The surface of pyridoxal phosphate homeostasis protein covered by the binder consisted mostly of loops, with a few residues contributed by strands and helices. It carried many lysines and arginines, interspersed with polar groups, prolines and other nonpolar side chains. The binder was a helical minibinder of 63 residues.

Target sequence: MTIDAYQDVLGRIGRAAREVGRDPTEITLVAVSKGAGVPEIERLYDAGHRDFGENRAQEMLTKANRLPPDIRWHFVGPLQTNKVRGIRPLTHLLHSMDRLRLAETWLKGRGPAPPVLIQVNIGDEPQKSGFSVGEVPDAVSQTTNLGLEVEGLMAIPPRVSAPDDAAPFFARMRAIRDEISQEFPGVQALSMGMTEDFEVAITEGATAIRVGRAIFRGTSAIDG

Starting binder sequence: MSAEERALEELDAIARRFQDSDDPDELADLRRRFRRIKREYFGGAAENFDPEDMLAILHDDRL

In silico complex, binder last:
Amino acid sequence: MTIDAYQDVLGRIGRAAREVGRDPTEITLVAVSKGAGVPEIERLYDAGHRDFGENRAQEMLTKANRLPPDIRWHFVGPLQTNKVRGIRPLTHLLHSMDRLRLAETWLKGRGPAPPVLIQVNIGDEPQKSGFSVGEVPDAVSQTTNLGLEVEGLMAIPPRVSAPDDAAPFFARMRAIRDEISQEFPGVQALSMGMTEDFEVAITEGATAIRVGRAIFRGTSAIDG
Amino acid sequence: MSAEERALEELDAIARRFQDSDDPDELADLRRRFRRIKREYFGGAAENFDPEDMLAILHDDRL
């Protein structure tokens, strides 16, 4: 069931990318394994998948210690500064760099800091994490000047009634990335699009999508 | 502003402070305040639910 759901998502990525003339391999699928156990992750790993995401630091630490070391772990949720020491060495890419205090903490530790994406509060919702749109150029500049590698931007758009209604937010993220990349050419990634709207995000230029429920919570259905 | 809206603002403030604290006593106090507010305004058992769980749920990216 998990492998069938995974193959379905891969097919949907391929179709969405081809519809807009994109190569499907330019899109990274981050399989978000929150709530999934090691056996479910192992099934995708055995099928060749390597990019997995977690939204809680303790879950990522526990899973990474039990799974092959060539998994590329993406951290995609809120991160407490006091959890940085434990997960920084395990992290391939931090998607959720949402405040300068986190950037300062992420820099500290052994070895080079893993790359980050700047999280943008694209809907300007006061209770949500991320830099406001107006703050993003300064956030990229300050984070880069601290010595961190900023590879791109990340967003979780506001809730909408239908997937297509998220398109303006994704398009705005692309425009912000394009403008910032004039000064910071390394800022190229767009991590946007989740279970309900990743095809729309691909149409709007996403380079990474974060899909959990469509992969790990598929039903064991026997129709007929 | 309603009492429920004030409670949500306080939960958000607790979550934001919880993210950046290294002080065990402050973390314990923030957990207690969080659980009290959740129980009082939003119901449910709170003894196995802390601000990190709230951060993951309230800011969930619909994964």
């Amino acid at each position: 069931m998990t492998i069938d759901a995974y193959q379905d998502v891969l097919g949907r990525i391929g179709r969405a990318a081809r519809e807009v003339g994109r190569d499907p391999t330019e899109i990274t699928l981050v399989a978000v394994s929150k709530g999934a156990g090691v056996p479910e992750i192992e099934r995708l790993y055995d099928a060749g998948h390597r990019d997995f995401g977690e939204n809680r630091a303790q879950e990522m630490l526990t899973k990474a210690n039990r799974l092959p070391p060539d998994i590329r772990w993406h951290f995609v949720g809120p991160l407490q500064t006091n959890k940085v020491r434990g997960i920084r060495p395990l992290t391939h890419l931090l998607h959720s760099m949402d405040r300068l205090r986190l950037a300062e903490t992420w820099l500290k530790g052994r070895g080079p800091a893993p790359p980050v994406l700047i999280q943008v509060n694209i809907g300007d919702e006061p209770q949500k994490s991320g830099f406001s749109v107006g703050e993003v150029p300064d956030a990229v500049s300050q984070t880069t000047n601290l010595g961190l590698e900023v590879e791109g931007l990340m967003a979780i758009p506001p809730r909408v009634s239908a997937p297509d209604d998220a398109a303006p937010f994704f398009a705005r993220m692309r425009a912000i990335r394009d403008e910032i990349s004039q000064e910071f050419p390394g800022v190229q990634a767009l991590s946007m699009g989740m279970t309900e709207d990743f095809e729309v995000a691909i149409t709007e230029g996403a380079t990474a999508i974060r899909v959990g429920r469509a992969i790990f919570r598929g039903t064991s259905a026997i129709d007929g | 502003m309603s009492a429920e809206e004030r409670a949500l603002e306080e939960l958000d403030a607790i979550a934001r402070r919880f993210q950046d604290s290294d002080d065990p006593d402050e973390l314990a106090d923030l957990r207690r305040r969080f659980r009290r507010i959740k129980r009082e305004y939003f119901g449910g058992a709170a003894e196995n639910f802390d601000p990190e769980d709230m951060l993951a749920i309230l800011h969930d990216d619909r994964l």

In the starting design, binder residues F18 to S21, at the end of helix 1, lay against target Q80, T81, N82, R99 and R101. Helix 3 met target R56 and P78, and the C-terminal tail reached the region around target M194 and R213. Each variant was made from the best design so far, called the template, and compared with it. All structures were predictions, and each change in binding was a computational estimate drawn from them, not a measurement.

The D20E mutation weakened predicted binding. In the template, binder D20 sat at the end of helix 1, resting against target R99 and R101 and forming a salt bridge with R99. Glutamate keeps the charge but carries it one methylene further out, which may have fitted these arginines less well. The variant could not be placed reliably, however, so no new contacts were available to support that inference.

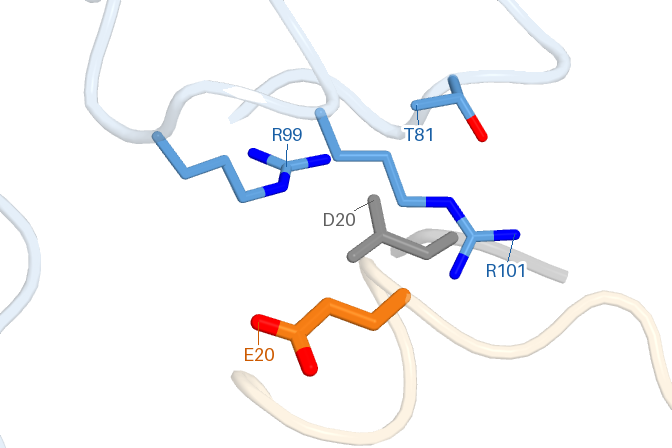
D20E is shown with target T81, R99 and R101, with the old side chain in gray, the new one in orange and the target residues in blue. In every panel, a dashed line is a polar contact in that particular model; only those that persist from model to model count as bonds in the text.

R16D, also in helix 1, underperformed in silico. Binder R16 had only grazed target P126, Q127 and K128. The mutation shortened the side chain and reversed its charge, but with such marginal starting contacts and no trustworthy structure for the variant, the cause of the loss remained unclear.

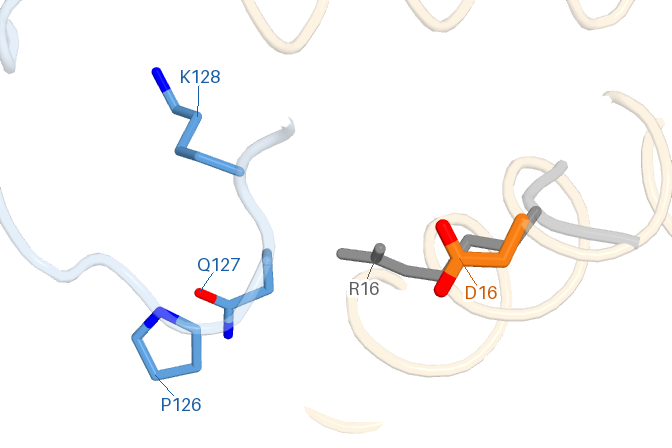
The R16D site is shown beside target P126, Q127 and K128.

At the C-terminus, L63V improved predicted binding. Binder L63 had lain against target V32, K34, M194 and R210, while its backbone formed hydrogen bonds with T195 and with the main chain of G212 and R213. Valine preserved those bonds and the packing with V32, M194 and R210, and in this model it touched G212 in place of K34. The shorter side chain may have settled more easily into the site, although so similar a set of contacts did not establish a reason. This variant became the template.

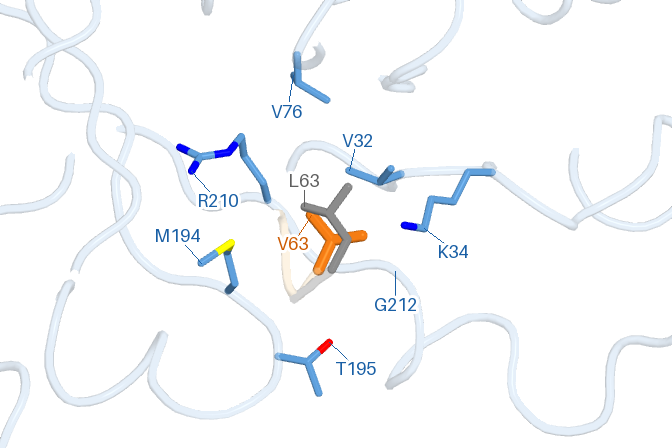
L63V is shown among target V32, K34, V76, M194, T195, R210 and G212.

With A56M in helix 3, the modelled interaction got stronger. Binder A56 had scarcely reached target P78, whereas methionine packed against N55, R56 and P78. Its long, flexible side chain probably covered surface that a methyl group left open, and this evidently outweighed the loss of packing between binder D60 and target K128. A56M was carried forward with L63V.

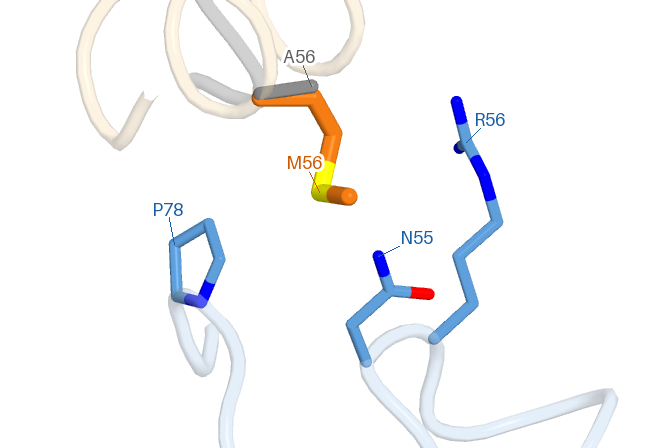
A56M is shown with target N55, R56 and P78.

The predicted effect of D60G, in the tail, was strongly negative. Binder D60 had formed salt bridges with target K128 and R159, and glycine offered only a backbone hydrogen bond to target N55. Its neighbours rearranged as well: binder H59 lost its hydrogen bond to the backbone of target V76 and its packing against G77 and I156. New contacts from binder L58, D61 and V63 to target K128, K34 and N55, respectively, did not compensate. The missing charge was a likely cause, perhaps compounded by the flexibility of glycine.

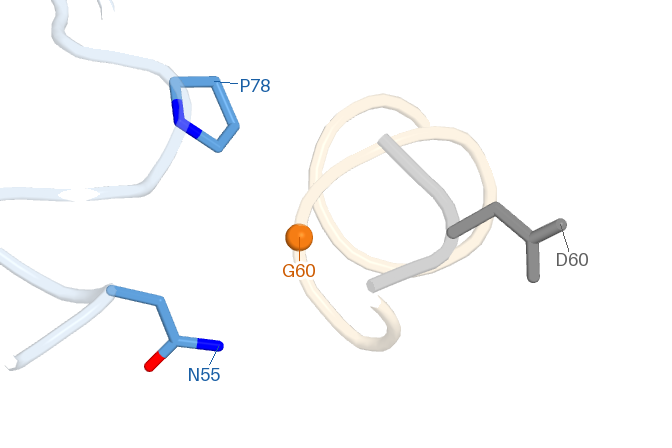
D60G is shown near target N55 and P78, with the old binder superimposed on the new pose.

D60R likewise made predicted binding much weaker. The arginine formed a salt bridge with target E125 and lay against K128 and P158, and binder Q19 gained a hydrogen bond to target R99. The original bridges to target K128 and R159 were gone, however, and a positive charge now stood close to K128. Taken with D60G, this suggested that the position needed its negative charge, and that a salt bridge to a different partner was no substitute.

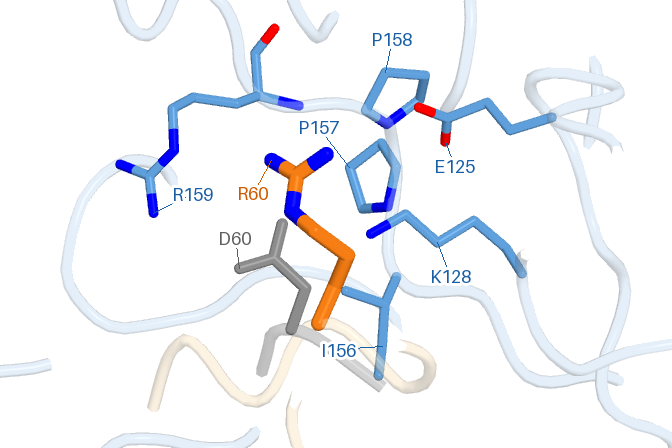
D60R is shown with target E125, K128 and the stretch from I156 to R159.

At the adjacent tail position, D61M greatly reduced predicted binding. Binder D61 had made a salt bridge with target K34 and a hydrogen bond with N55, whereas methionine found no stable partner. As with D60G, binder H59 lost its contacts with target V76, G77 and I156. The aspartate may therefore have both matched a polar, positively charged site and helped to hold the end of helix 3 in place.

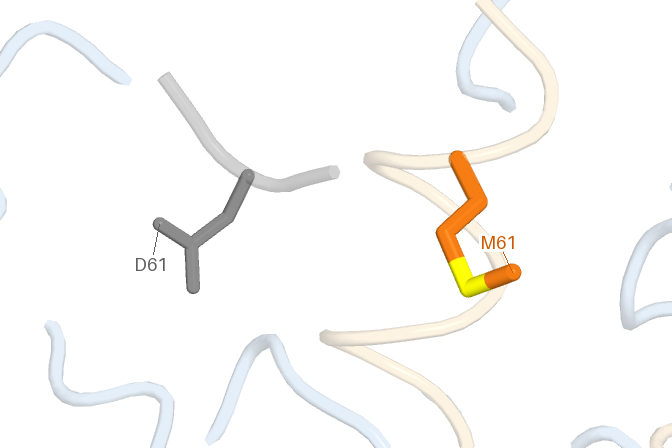
D61M is shown with the old binder overlaid on the new pose, with no target residue near enough to be drawn.

Further along the tail, R62W had a negative predicted effect. Tryptophan retained the arginine's packing against target R159 and M194 and its backbone hydrogen bond to R213, and binder D60 regained its packing with target K128. The mutation also removed a positive charge from beside target R159, which might ordinarily help. It gave up the hydrogen bond to the backbone of target P157, though, and that loss, or the bulk of the rigid ring, plausibly cost more than was gained.

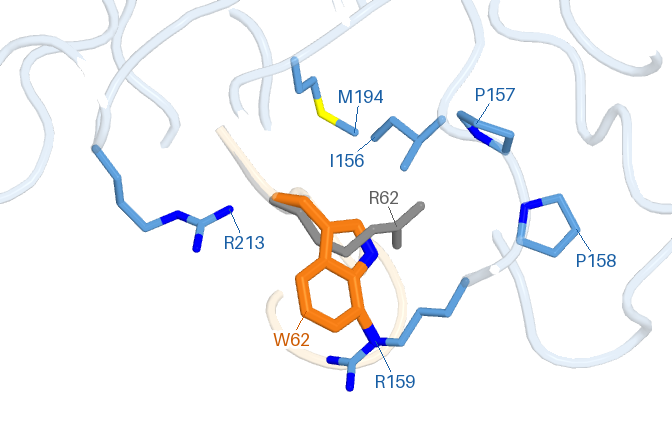
R62W is shown alongside target I156 to R159, M194 and R213.

Back in helix 1, D20Q underperformed the template in silico by a wide margin. Glutamine stayed against target R101 and made a backbone hydrogen bond to T81, but both the salt bridge and the packing with target R99 disappeared. A neutral amide cannot form an ion pair with arginine. Since the charged D20E had also fared poorly, both the charge and the short reach of aspartate seemed to matter.

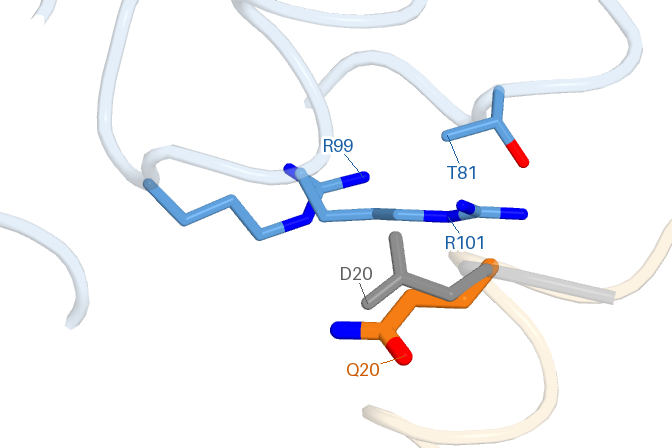
D20Q is shown with target T81, R99 and R101.

Predicted binding was stronger with D12I, earlier in helix 1. Binder D12 had made only glancing contact with target Q127, while isoleucine packed against it. A branched nonpolar side chain can rest on the methylene groups of glutamine, and it probably made better use of this position than a carboxylate with no charged partner on the target. The template now carried D12I+A56M+L63V.

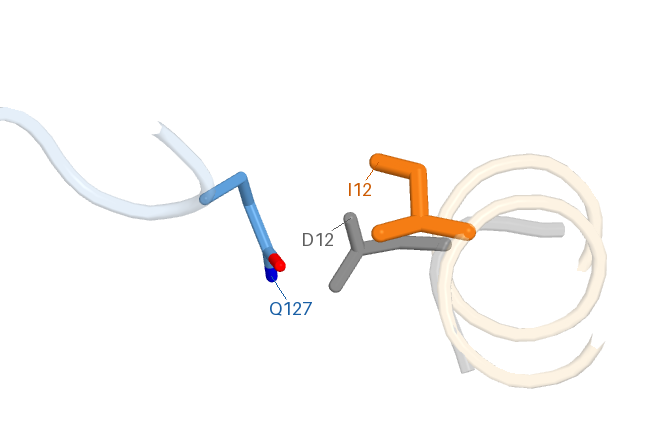
D12I is shown next to target Q127.

D53E, in helix 3, left predicted binding essentially unchanged. Both aspartate and glutamate formed a salt bridge with target R56, whose flexible side chain could presumably accommodate either length. The same substitution had been unfavourable at binder position 20, so how conservative it was depended on the site. The template kept D53.

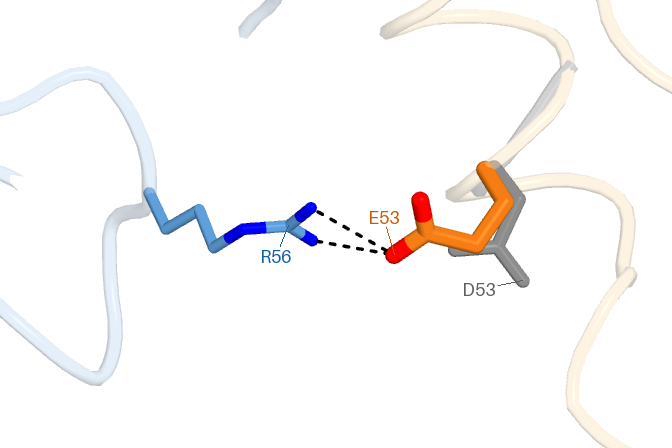
D53E is shown beside target R56.

The modelled interaction got weaker with D20S. Serine made a hydrogen bond to target R99 in place of the salt bridge, and the packing against R99 and R101 was lost. Binder D22 gained a salt bridge with target R101, but backbone hydrogen bonds from binder Q19 to target T81 and from binder S21 to target N82 disappeared. Keeping a polar link to R99 may explain why serine cost less than glutamine, yet none of these replacements matched the short, charged aspartate.

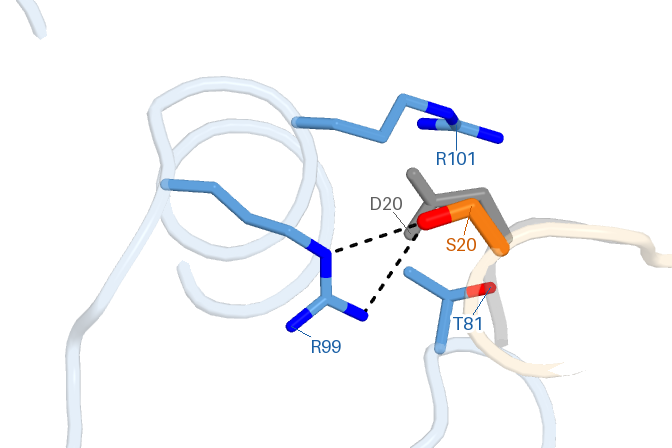
D20S is shown near target T81, R99 and R101.

For V63D, the predicted effect was about neutral. The terminal valine of this template lay against target V32, K34, M194, R210 and G212. Aspartate kept the M194 contact, packed against T195, hydrogen-bonded to T195 and to the backbones of T195 and G212, and formed a salt bridge with R213. Elsewhere, binder L58 gained a main-chain hydrogen bond with target S129, and binder R62 lost its packing on target M194. The polar gains appeared to balance the lost packing, and V63 was retained.

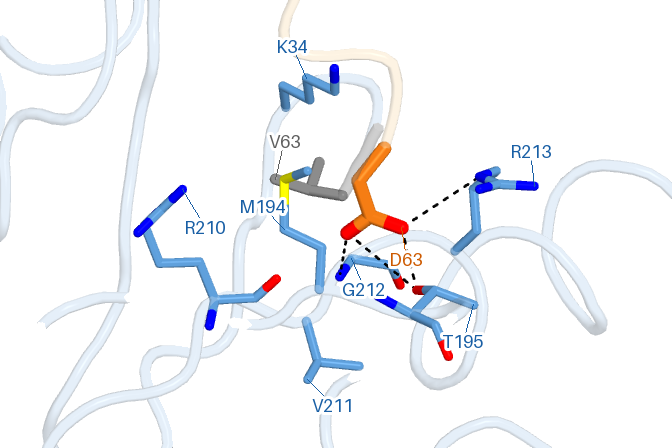
V63D is shown among target K34, M194, T195 and R210 to R213.

L55V, in helix 3, performed about as well as the template in silico. Leucine and valine both rested on target P78, suggesting that either aliphatic side chain was sufficient to meet the proline ring. The mutation was not carried forward.

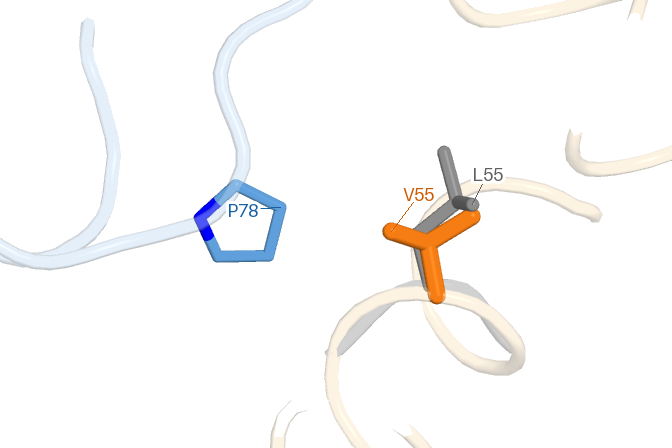
L55V is shown with target P78.

The reversion V63L made no appreciable difference to predicted binding. The restored leucine only brushed target K34, without the valine's packing and backbone hydrogen bonds. Binder D60 lost its salt bridges, and binder Q19 lost a backbone hydrogen bond to target T81, while new hydrogen bonds linked binder L58 to target S129 and binder H59 to target Q119. These changes did not readily explain a neutral result. The earlier advantage of valine was not reproduced with I12 and M56 present, so it may have depended on the surrounding sequence or on the modelled pose. The template kept V63.

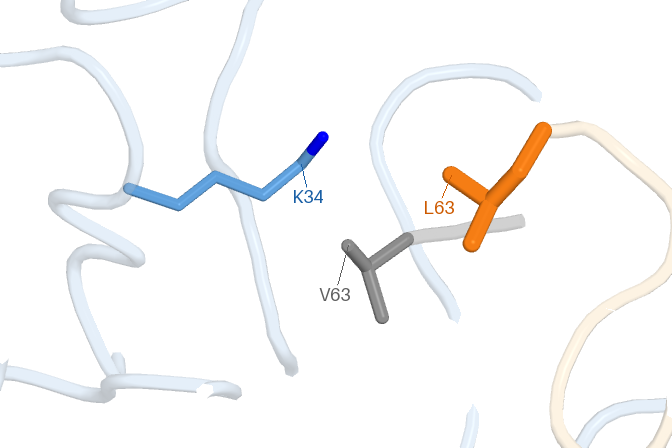
V63L is shown near target K34, with the old binder superimposed on the new pose.

D53P reduced predicted binding. The salt bridge from binder D53 to target R56 was lost, and proline made no lasting contact with the target. Given that glutamate had been tolerated, the missing negative charge was a reasonable explanation, although proline might also have altered the backbone of helix 3.

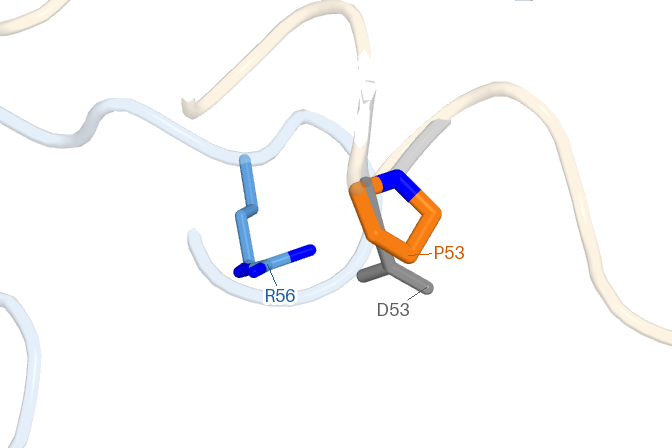
D53P is shown with target R56.

The best design overall was D12I+A56M+L63V. Its predicted binding was much stronger than that of the starting design, and its interface was modelled with confidence.

Final binder sequence: MSAEERALEELIAIARRFQDSDDPDELADLRRRFRRIKREYFGGAAENFDPEDMLMILHDDRV

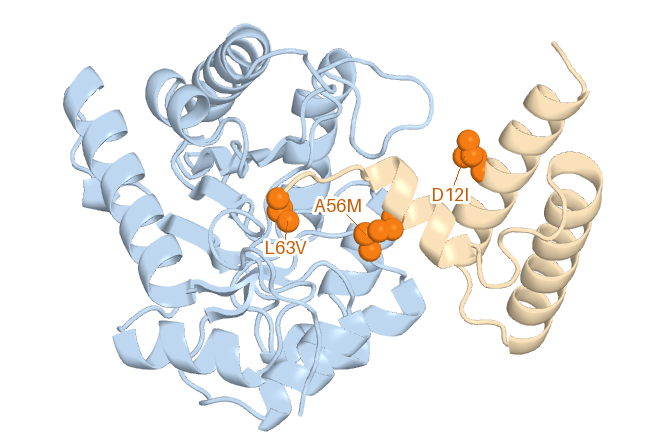
The final complex is shown with the target in pale blue, the binder in pale orange and the side chains that differ from the start as orange spheres.

Against this target, the predictions favoured a binder that met the basic surface with well-placed acidic side chains. The largest losses came at binder D20, facing target R99, at D60, facing target K128 and R159, and at D61, facing target K34 and N55. Aspartate was preferred to every replacement tried at these positions, whereas position 53 accepted either acid opposite target R56. Arginine fared better than the alternatives tried at binder positions 62 and 16, and in the final model R16 hydrogen-bonded to target S129 and the backbone of Q127. Binder F18, Q19, S21, L58 and H59 also contacted the target, but their preferences were not tested.

Around these polar anchors, the predictions favoured nonpolar side chains where contact had been marginal: isoleucine at binder position 12 against target Q127, and methionine at 56 against target N55, R56 and P78. Position 55 took leucine or valine. Valine suited position 63, although leucine and aspartate matched it in the final background. The changes to avoid, according to the predictions, were removing or reversing the charge of an anchoring acid, lengthening D20, and placing aspartate at 16, proline at 53 or tryptophan at 62.